Client: How does a nanobody grip a largely helical surface where aromatic side chains, which prefer burial, lie beside charged ones, which need water or a partner? My target is the NTP pyrophosphohydrolase MazG putative catalytic core domain-containing protein.

Target sequence: MPLTNQNVLGHEFLKGMYDDGYFPDHLVDKGKAILLRLCEEIEADAPADLEELYRLTHAATEEFNDLEEEFVNAGSELETAAREVIGEEFWFIATGYGFSNADPEELIATRNW

Starting nanobody: QVQLQESGGGLVQAGGSLRLSCAASGFTFRIRIMGWYRQAPGKEREFVAAITSSGNALYADSVKGRFTISRDNAKNTVYLQMNSLKPEDTAVYYCAAFHFGRRGYSAYWGQGTQVTVSS

Predicted complex (target, then binder):
């Protein structure tokens, strides 16, 4: 289902990771897919409050937890500059969908990276 | 020390335009998300616009299509071009700088600049 939110449609997700040779592009592609699915879930579920939003962002964060093993095996880590880029993207998504009062740290609180 | 200094506020008639500036010092500007928030009397501070370190912008629905955020990393300055101003845009506008660092989220706030839109 195509996204409709104009804040996210033109957004270059994970640009800072694509631009950094430390991170393999094909693994960054998987991270981008996680973020796009999060956007699709927010549009489909229309979370009514922060608790509902955090359930969705925590699930997406858990997918990044799974993806981290692939980065480590490729000689990278999400605990590096990637945390900054990924955290920014979760903040961007939450704010772009009208949750500007979301706690930026809570959005990714379930991370192991 | 960290400073965020807003300027460009003032009185303008509805339909008019203003350009806000926020000059930053005391931190690494280019890695920060820069944003504008506003607070009207008796209301909570609300999000207006933000621009990421890579230049991606987002806007509150109430200002989309009328306001444009931009940044100049060489001048450590973020701008808010406000067009088609309405009386409900009347507020104190605050510049903010955010960063997701290794030690978590951090934020700095300016002192604010008044924007008054008369009908």
């Amino acid at each position: 289902m195509p996204l409709t939110n104009q804040n996210v449609l033109g957004h270059e997700f994970l640009k800072g990771m694509y631009d950094d040779g430390y991170f393999p592009d094909h693994l960054v592609d998987k991270g981008k897919a996680i973020l796009l699915r999060l956007c699709e879930e927010i549009e489909a579920d229309a979370p009514a409050d922060l608790e509902e939003l955090y359930r969705l962002t925590h699930a997406a964060t858990e997918e990044f937890n799974d993806l981290e093993e692939e980065f480590v095996n490729a000689g990278s880590e999400l605990e590096t500059a990637a945390r900054e880029v990924i955290g920014e993207e979760f903040w961007f998504i939450a704010t772009g969908y009208g949750f500007s009062n979301a706690d930026p740290e809570e959005l990714i609180a379930t991370r192991n990276w | 020390q960290v400073q965020l200094q807003e300027s460009g506020g003032g009185l303008v008639q509805a339909g008019g335009s203003l350009r806000l500036s926020c000059a930053a010092s005391g931190f690494t500007f280019r890695i920060r998300i820069m944003g504008w928030y506003r607070q009207a009397p008796g209301k909570e501070r609300e999000f207006v616009a933000a621009i990421t370190s890579s230049g991606n912008a987002l806007y509150a629905d109430s200002v989309k299509g009328r306001f444009t955020i931009s940044r100049d990393n060489a001048k450590n300055t973020v701008y808010l071009q406000m067009n088609s101003l309405k009386p409900e845009d009347t507020a104190v506008y605050y510049c903010a700088a955010f960063h997701f660092g290794r030690r978590g989220y951090s934020a700095y706030w300016g002192q604010g600049t008044q924007v008054t839109v008369s009908s």

Consultant: The structures and binding outcomes here are all computed predictions, not measured results. Initially, the binder's Ile33, Ala50, Thr52 and Leu58 gather around target Trp91 and Phe92, while CDR3 reaches target Arg83, Pro104 and Glu105. Numbering runs sequentially along each chain, not by an antibody scheme. Every mutation is in the binder, and each candidate is compared with the parent sequence, meaning the best design so far.

Client: What happens with Ser53 to Lys in CDR2 and Tyr105 to Val in CDR3?

Consultant: The ranking hardly moves, so the parent sequence stays. Ser53 only grazes target Glu88, and lysine finds no lasting partner. Valine keeps tyrosine's packing against target Pro104 and Glu105 and the backbone hydrogen bond to Glu105, suggesting that the ring is dispensable.

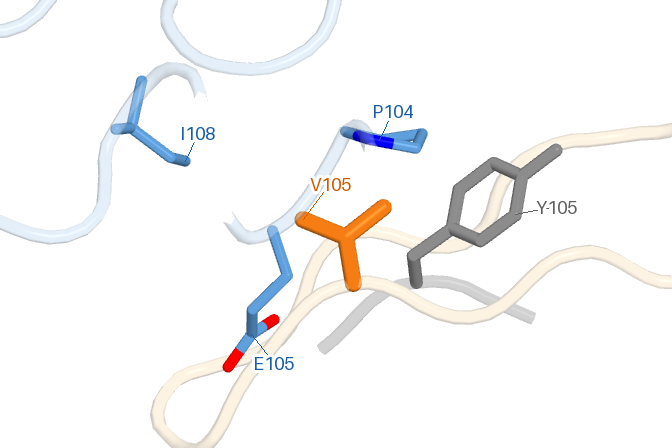
Tyr105 to Val, with the old side chain gray, the new one orange, and target Pro104, Glu105 and Ile108 blue. In every panel, a dashed line is a polar contact in that particular model; the discussion ignores those that don't recur across predictions.

Client: And Asn56 to Ser, in CDR2?

Consultant: That candidate ranks better and becomes the parent sequence. Serine preserves the hydrogen bond to target His11 and adds packing against target Phe92. The shorter polar side chain probably fits more comfortably beside the ring.

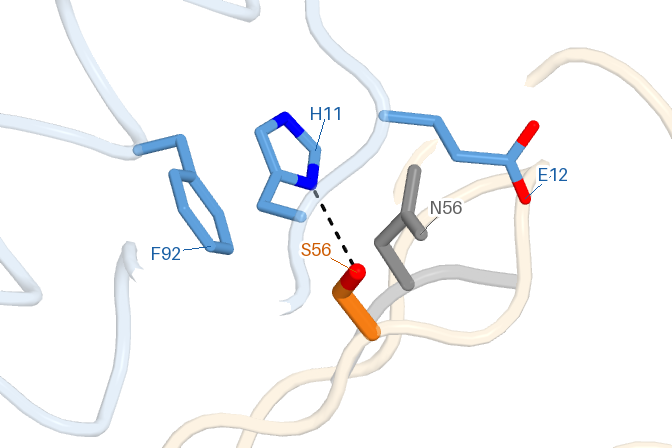
Asn56 to Ser beside target His11, Glu12 and Phe92.

Client: What about Thr52 to Ala in CDR2 with Phe100 to Asn in CDR3?

Consultant: The pair is predicted to impair binding and is dropped. Alanine still touches target Phe92. Asparagine hydrogen-bonds to the backbone of target Arg83 but gives up phenylalanine's packing on target Gly87, Glu88 and Pro104. That loss may outweigh a new salt bridge from binder Arg32 to target Glu88, though either mutation could be responsible.

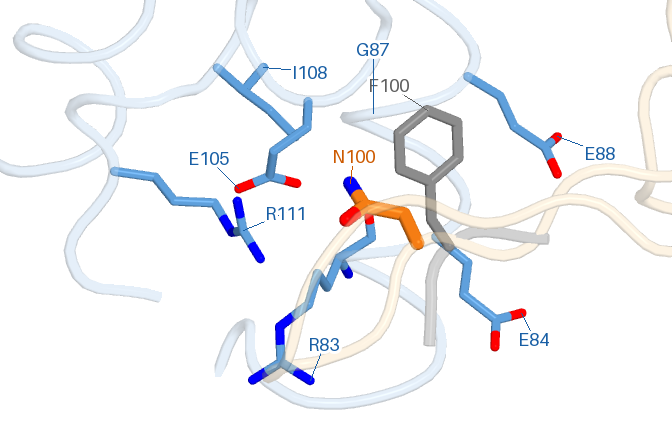
Phe100 to Asn among target residues including Arg83, Glu84, Gly87 and Glu88.

Client: How do Tyr105 to Leu and Ala107 to Trp, both in CDR3, fare?

Consultant: They rank far better, and both are carried forward. Alanine has no stable contact, whereas tryptophan lies against target Trp91. Leucine packs against target Gly87 and Pro104 and adds a hydrogen bond between its backbone and that of target Glu105. Binder Arg32 also gains a salt bridge to target Glu88. Burying aromatic surface plausibly helps, but neither mutation can take sole credit.

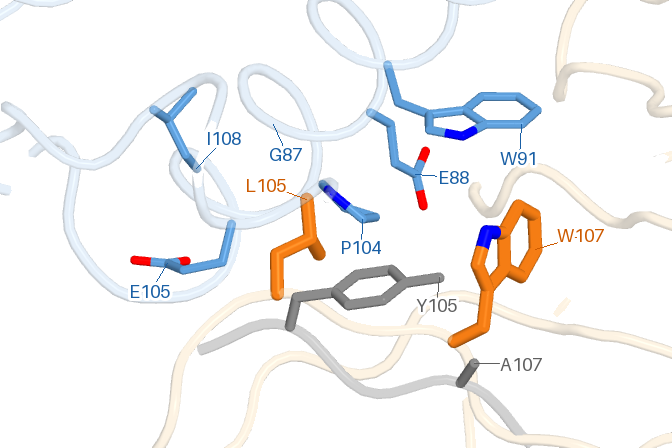
Tyr105 to Leu and Ala107 to Trp near target Gly87, Trp91, Pro104 and Glu105.

Client: What of Leu58 to Thr in CDR2, together with Phe100 to Leu?

Consultant: The calculation strongly disfavors them. Threonine hydrogen-bonds to target Thr95 but loses leucine's packing on Thr95 and Gly96. In the parent sequence, Phe100 rests on target Arg83, Glu84 and Arg111, while its replacement merely brushes Arg83 and Glu84. Binder Arg32 also loses its bridge to target Glu88. The new hydrogen bond seems poor compensation.

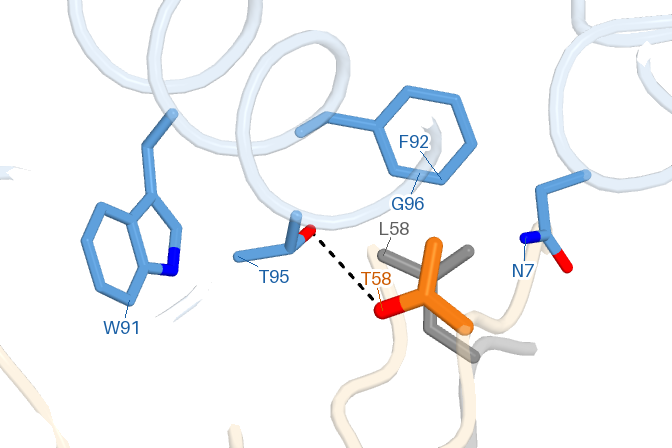
Leu58 to Thr with target Asn7, Trp91, Phe92, Thr95 and Gly96.

Client: Suppose the mutations are Ile31 to Tyr in CDR1 and Arg103 to Asn in CDR3?

Consultant: Predicted binding is essentially unchanged, and neither is kept. Either residue at position 31 only skims target Glu88, and asparagine loses arginine's faint contact with target Glu105. Both positions look peripheral, although CDR3 packing rearranges somewhat.

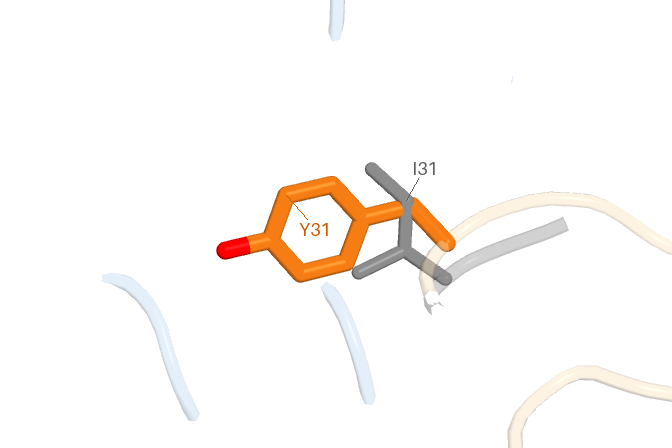
Ile31 to Tyr, with no target residue near enough to draw.

Client: What does Phe100 to Leu do alone?

Consultant: It ranks worse. Leucine retains target Glu84 but lets go of Arg83 and Arg111, and the hydrogen bond between the backbones of binder Leu105 and target Glu105 disappears. A flat ring can lie along arginine side chains, and leucine presumably offers them neither that face nor a complementary charge.

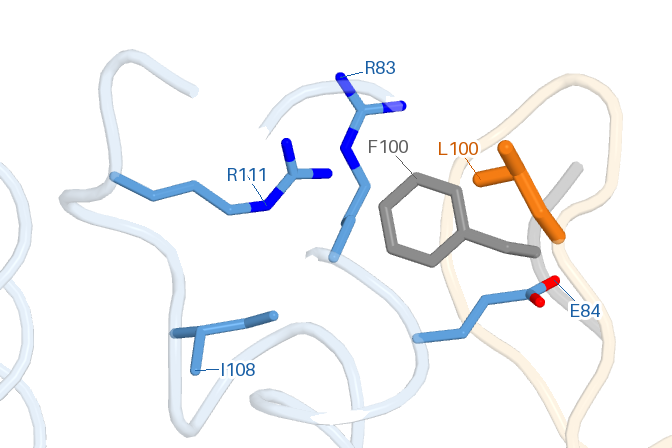
Phe100 to Leu beside target Arg83, Glu84, Ile108 and Arg111.

Client: And Leu105 to His?

Consultant: This mutation is predicted to diminish binding. Histidine holds no steady contact, so leucine's packing on target Gly87 and Pro104 goes, along with its backbone hydrogen bonds to target Glu105. The polar imidazole may seat this stretch of loop less well than a more hydrophobic side chain.

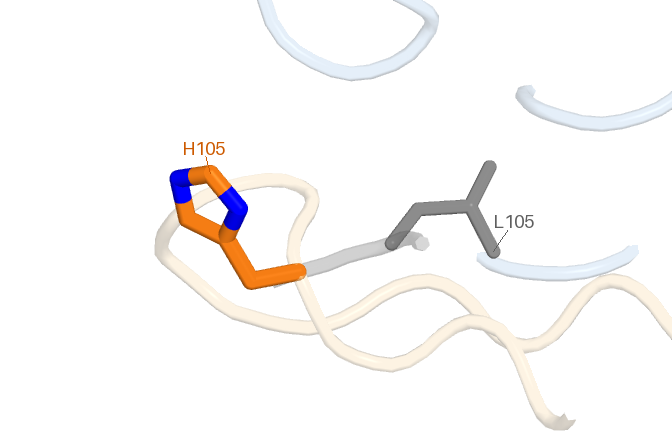
Leu105 to His, with the old binder overlaid on the new pose and no target residue close enough to draw.

Client: How about Arg32 to Asp, in CDR1?

Consultant: It is disfavored by the calculation. Arginine forms salt bridges with target Glu84 and Glu88, whereas aspartate puts a negative charge next to Glu88. The backbone hydrogen bond from binder Ile33 to that glutamate also goes. Trading attraction for repulsion is the likely cost.

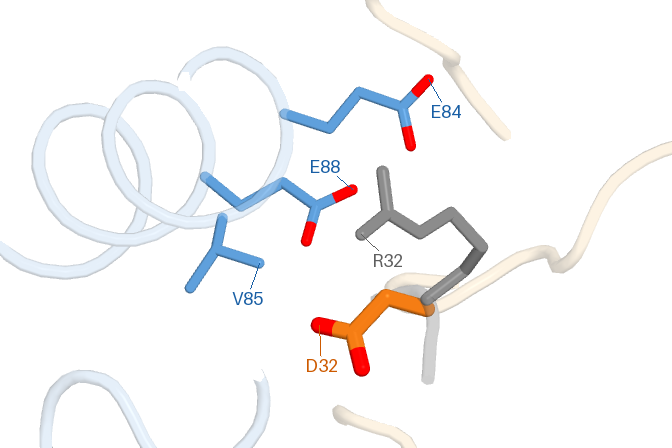
Arg32 to Asp with target Glu84, Val85 and Glu88.

Client: What if Arg32 to His comes with Leu58 to Ser?

Consultant: That candidate ranks far worse. Histidine, usually uncharged, makes no lasting contact in place of the salt bridges. Serine hydrogen-bonds to target Thr95 but surrenders leucine's packing on target Asn7, Phe92, Thr95 and Gly96. The binder shifts position, perhaps because separate anchors are disturbed together.

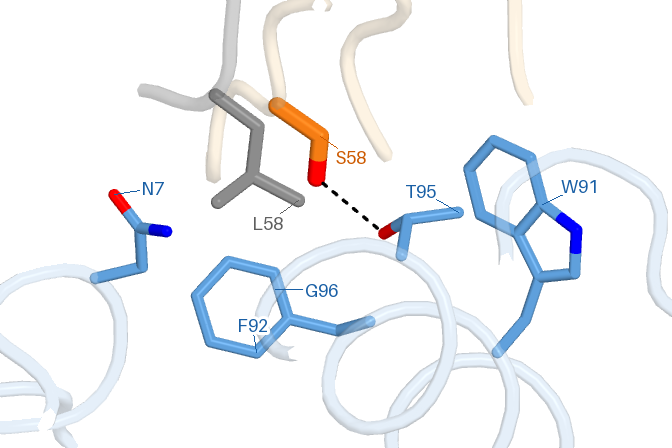
Leu58 to Ser near target Asn7, Trp91, Phe92, Thr95 and Gly96.

Client: Where do Phe98 to Met and Phe100 to Tyr, in CDR3, land?

Consultant: About level with the parent sequence, which stays. Methionine covers target Glu88, Trp91 and Pro104 as phenylalanine does. Tyrosine keeps a ring against target Arg83 and Glu84, though not Arg111. The chemistry appears similar enough to be tolerated.

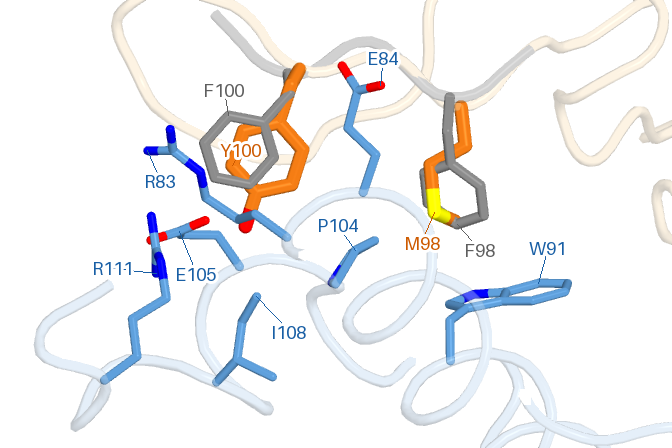
Phe98 to Met and Phe100 to Tyr among target residues including Arg83, Glu84, Trp91 and Pro104.

Client: And Arg32 to Tyr, with Ala57 to Ser in CDR2?

Consultant: They are predicted to impair binding severely. Tyrosine finds no stable partner, the salt bridges to target Glu84 and Glu88 vanish, and the binder sits differently. Position 57 scarcely reaches target Asn7 either way, so I suspect the missing arginine, although this pair does not isolate it.

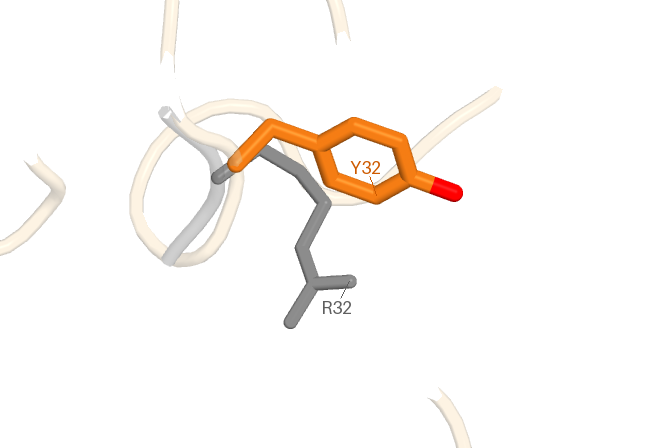
Arg32 to Tyr, with the old binder superimposed on the new pose and no target residue within drawing range.

Client: What comes of Ile31 to Arg with Phe100 to Asp?

Consultant: Together they are predicted to boost binding, and both enter the parent sequence. Aspartate still packs against target Arg83 and Glu84 and adds a salt bridge to Arg83, so charge pairing may substitute for the ring. Arg31, like isoleucine, only grazes target Glu88, but that does not rule out a contribution.

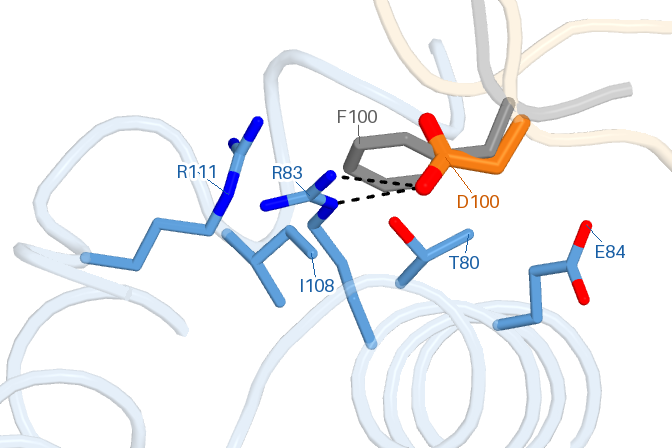
Phe100 to Asp beside target Thr80, Arg83, Glu84, Ile108 and Arg111.

Client: How do Asp100 to Glu and Leu105 to Pro compare?

Consultant: They rank about the same and are not adopted. The longer glutamate forms its salt bridge with target Arg111 instead of Arg83. Proline, which lacks a backbone NH, loses the hydrogen bond to target Glu105 yet packs against Pro104, Glu105 and Ile108. Either target arginine may serve as a partner for an acid.

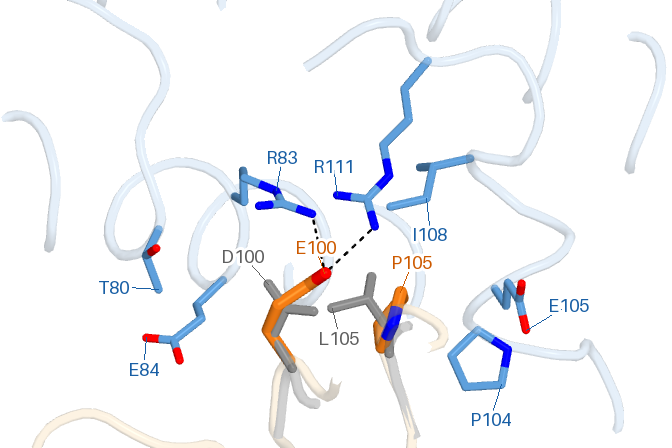
Asp100 to Glu and Leu105 to Pro near target Arg83, Pro104, Glu105, Ile108 and Arg111.

Client: What about Phe98 to Leu plus Leu105 to Trp?

Consultant: The calculation disfavors this candidate. Leu98 keeps most of phenylalanine's contacts but loses target Gly87. Tryptophan spreads farther than Leu105, reaching target Glu84 and Glu88, while binder Asp100 loses its packing on target Arg83 and Glu84. The bulky ring may crowd the loop, though the smaller residue at 98 could also matter.

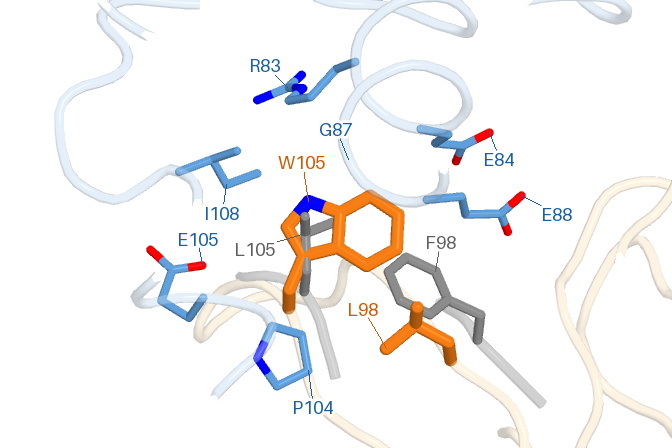
Phe98 to Leu and Leu105 to Trp with target residues including Glu84, Gly87, Glu88 and Pro104.

Client: And Ile33 to His in CDR1, alongside Asp100 to Tyr?

Consultant: The pair ranks far worse. Histidine keeps the backbone hydrogen bond to target Glu88 and gains a hydrogen bond to Glu89, but loses isoleucine's contact with target Trp91. Tyrosine stays against target Arg83 without a salt bridge. Since tyrosine is tolerated at 100 in an earlier candidate, lost hydrophobic packing at 33 may account for much of the drop.

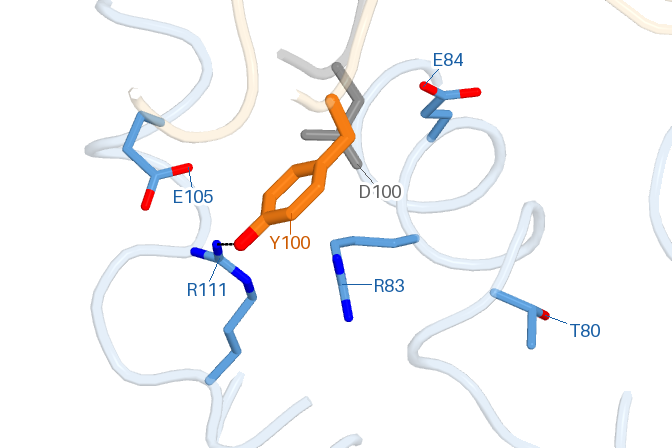
Asp100 to Tyr beside target Thr80, Arg83, Glu84, Glu105 and Arg111.

Client: What does Arg31 to Tyr do?

Consultant: It is predicted to diminish binding, so arginine stays. Both residues merely brush target Glu88, and their direct contacts do not explain the result. Binder Asp100 does lose packing on target Arg83. Arginine might act through loop shape or longer-range attraction to the acidic surface.

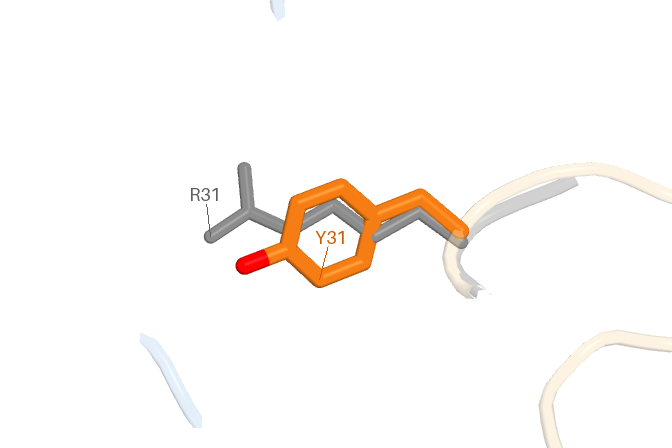
Arg31 to Tyr, with no target residue close enough to show.

Client: Which design comes out best overall?

Consultant: The one carrying Ile31 to Arg, Asn56 to Ser, Phe100 to Asp, Tyr105 to Leu and Ala107 to Trp. It ranks far better than the start, and its interface is predicted with confidence.

Final nanobody: QVQLQESGGGLVQAGGSLRLSCAASGFTFRRRIMGWYRQAPGKEREFVAAITSSGSALYADSVKGRFTISRDNAKNTVYLQMNSLKPEDTAVYYCAAFHDGRRGLSWYWGQGTQVTVSS

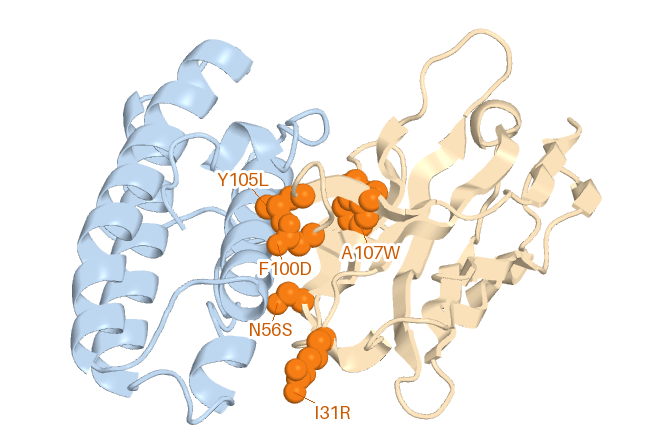
The whole final complex, with the target pale blue, the binder pale orange and the side chains that differ from the start as orange spheres.

Client: So what does this target want from a binder?

Consultant: The predictions favor hydrophobic cover over target Trp91, Phe92 and Thr95, supplied by binder Ile33, Phe47, Ala50, Leu58, Phe98 and Trp107, with a small polar serine at 56 beside target His11. They also favor matched charges: binder Arg32 against target Glu84 and Glu88, arginine over tyrosine at 31, and an acid at 100 near target Arg83 or Arg111, where an aromatic ring also serves. Binder position 105 suits a moderately sized hydrophobic residue against target Pro104.

They disfavor replacing binder Arg32, or placing leucine at 100 or histidine at 105. Polar residues at 33 and 58 and tryptophan at 105 also look best avoided, although that evidence comes only from paired mutations.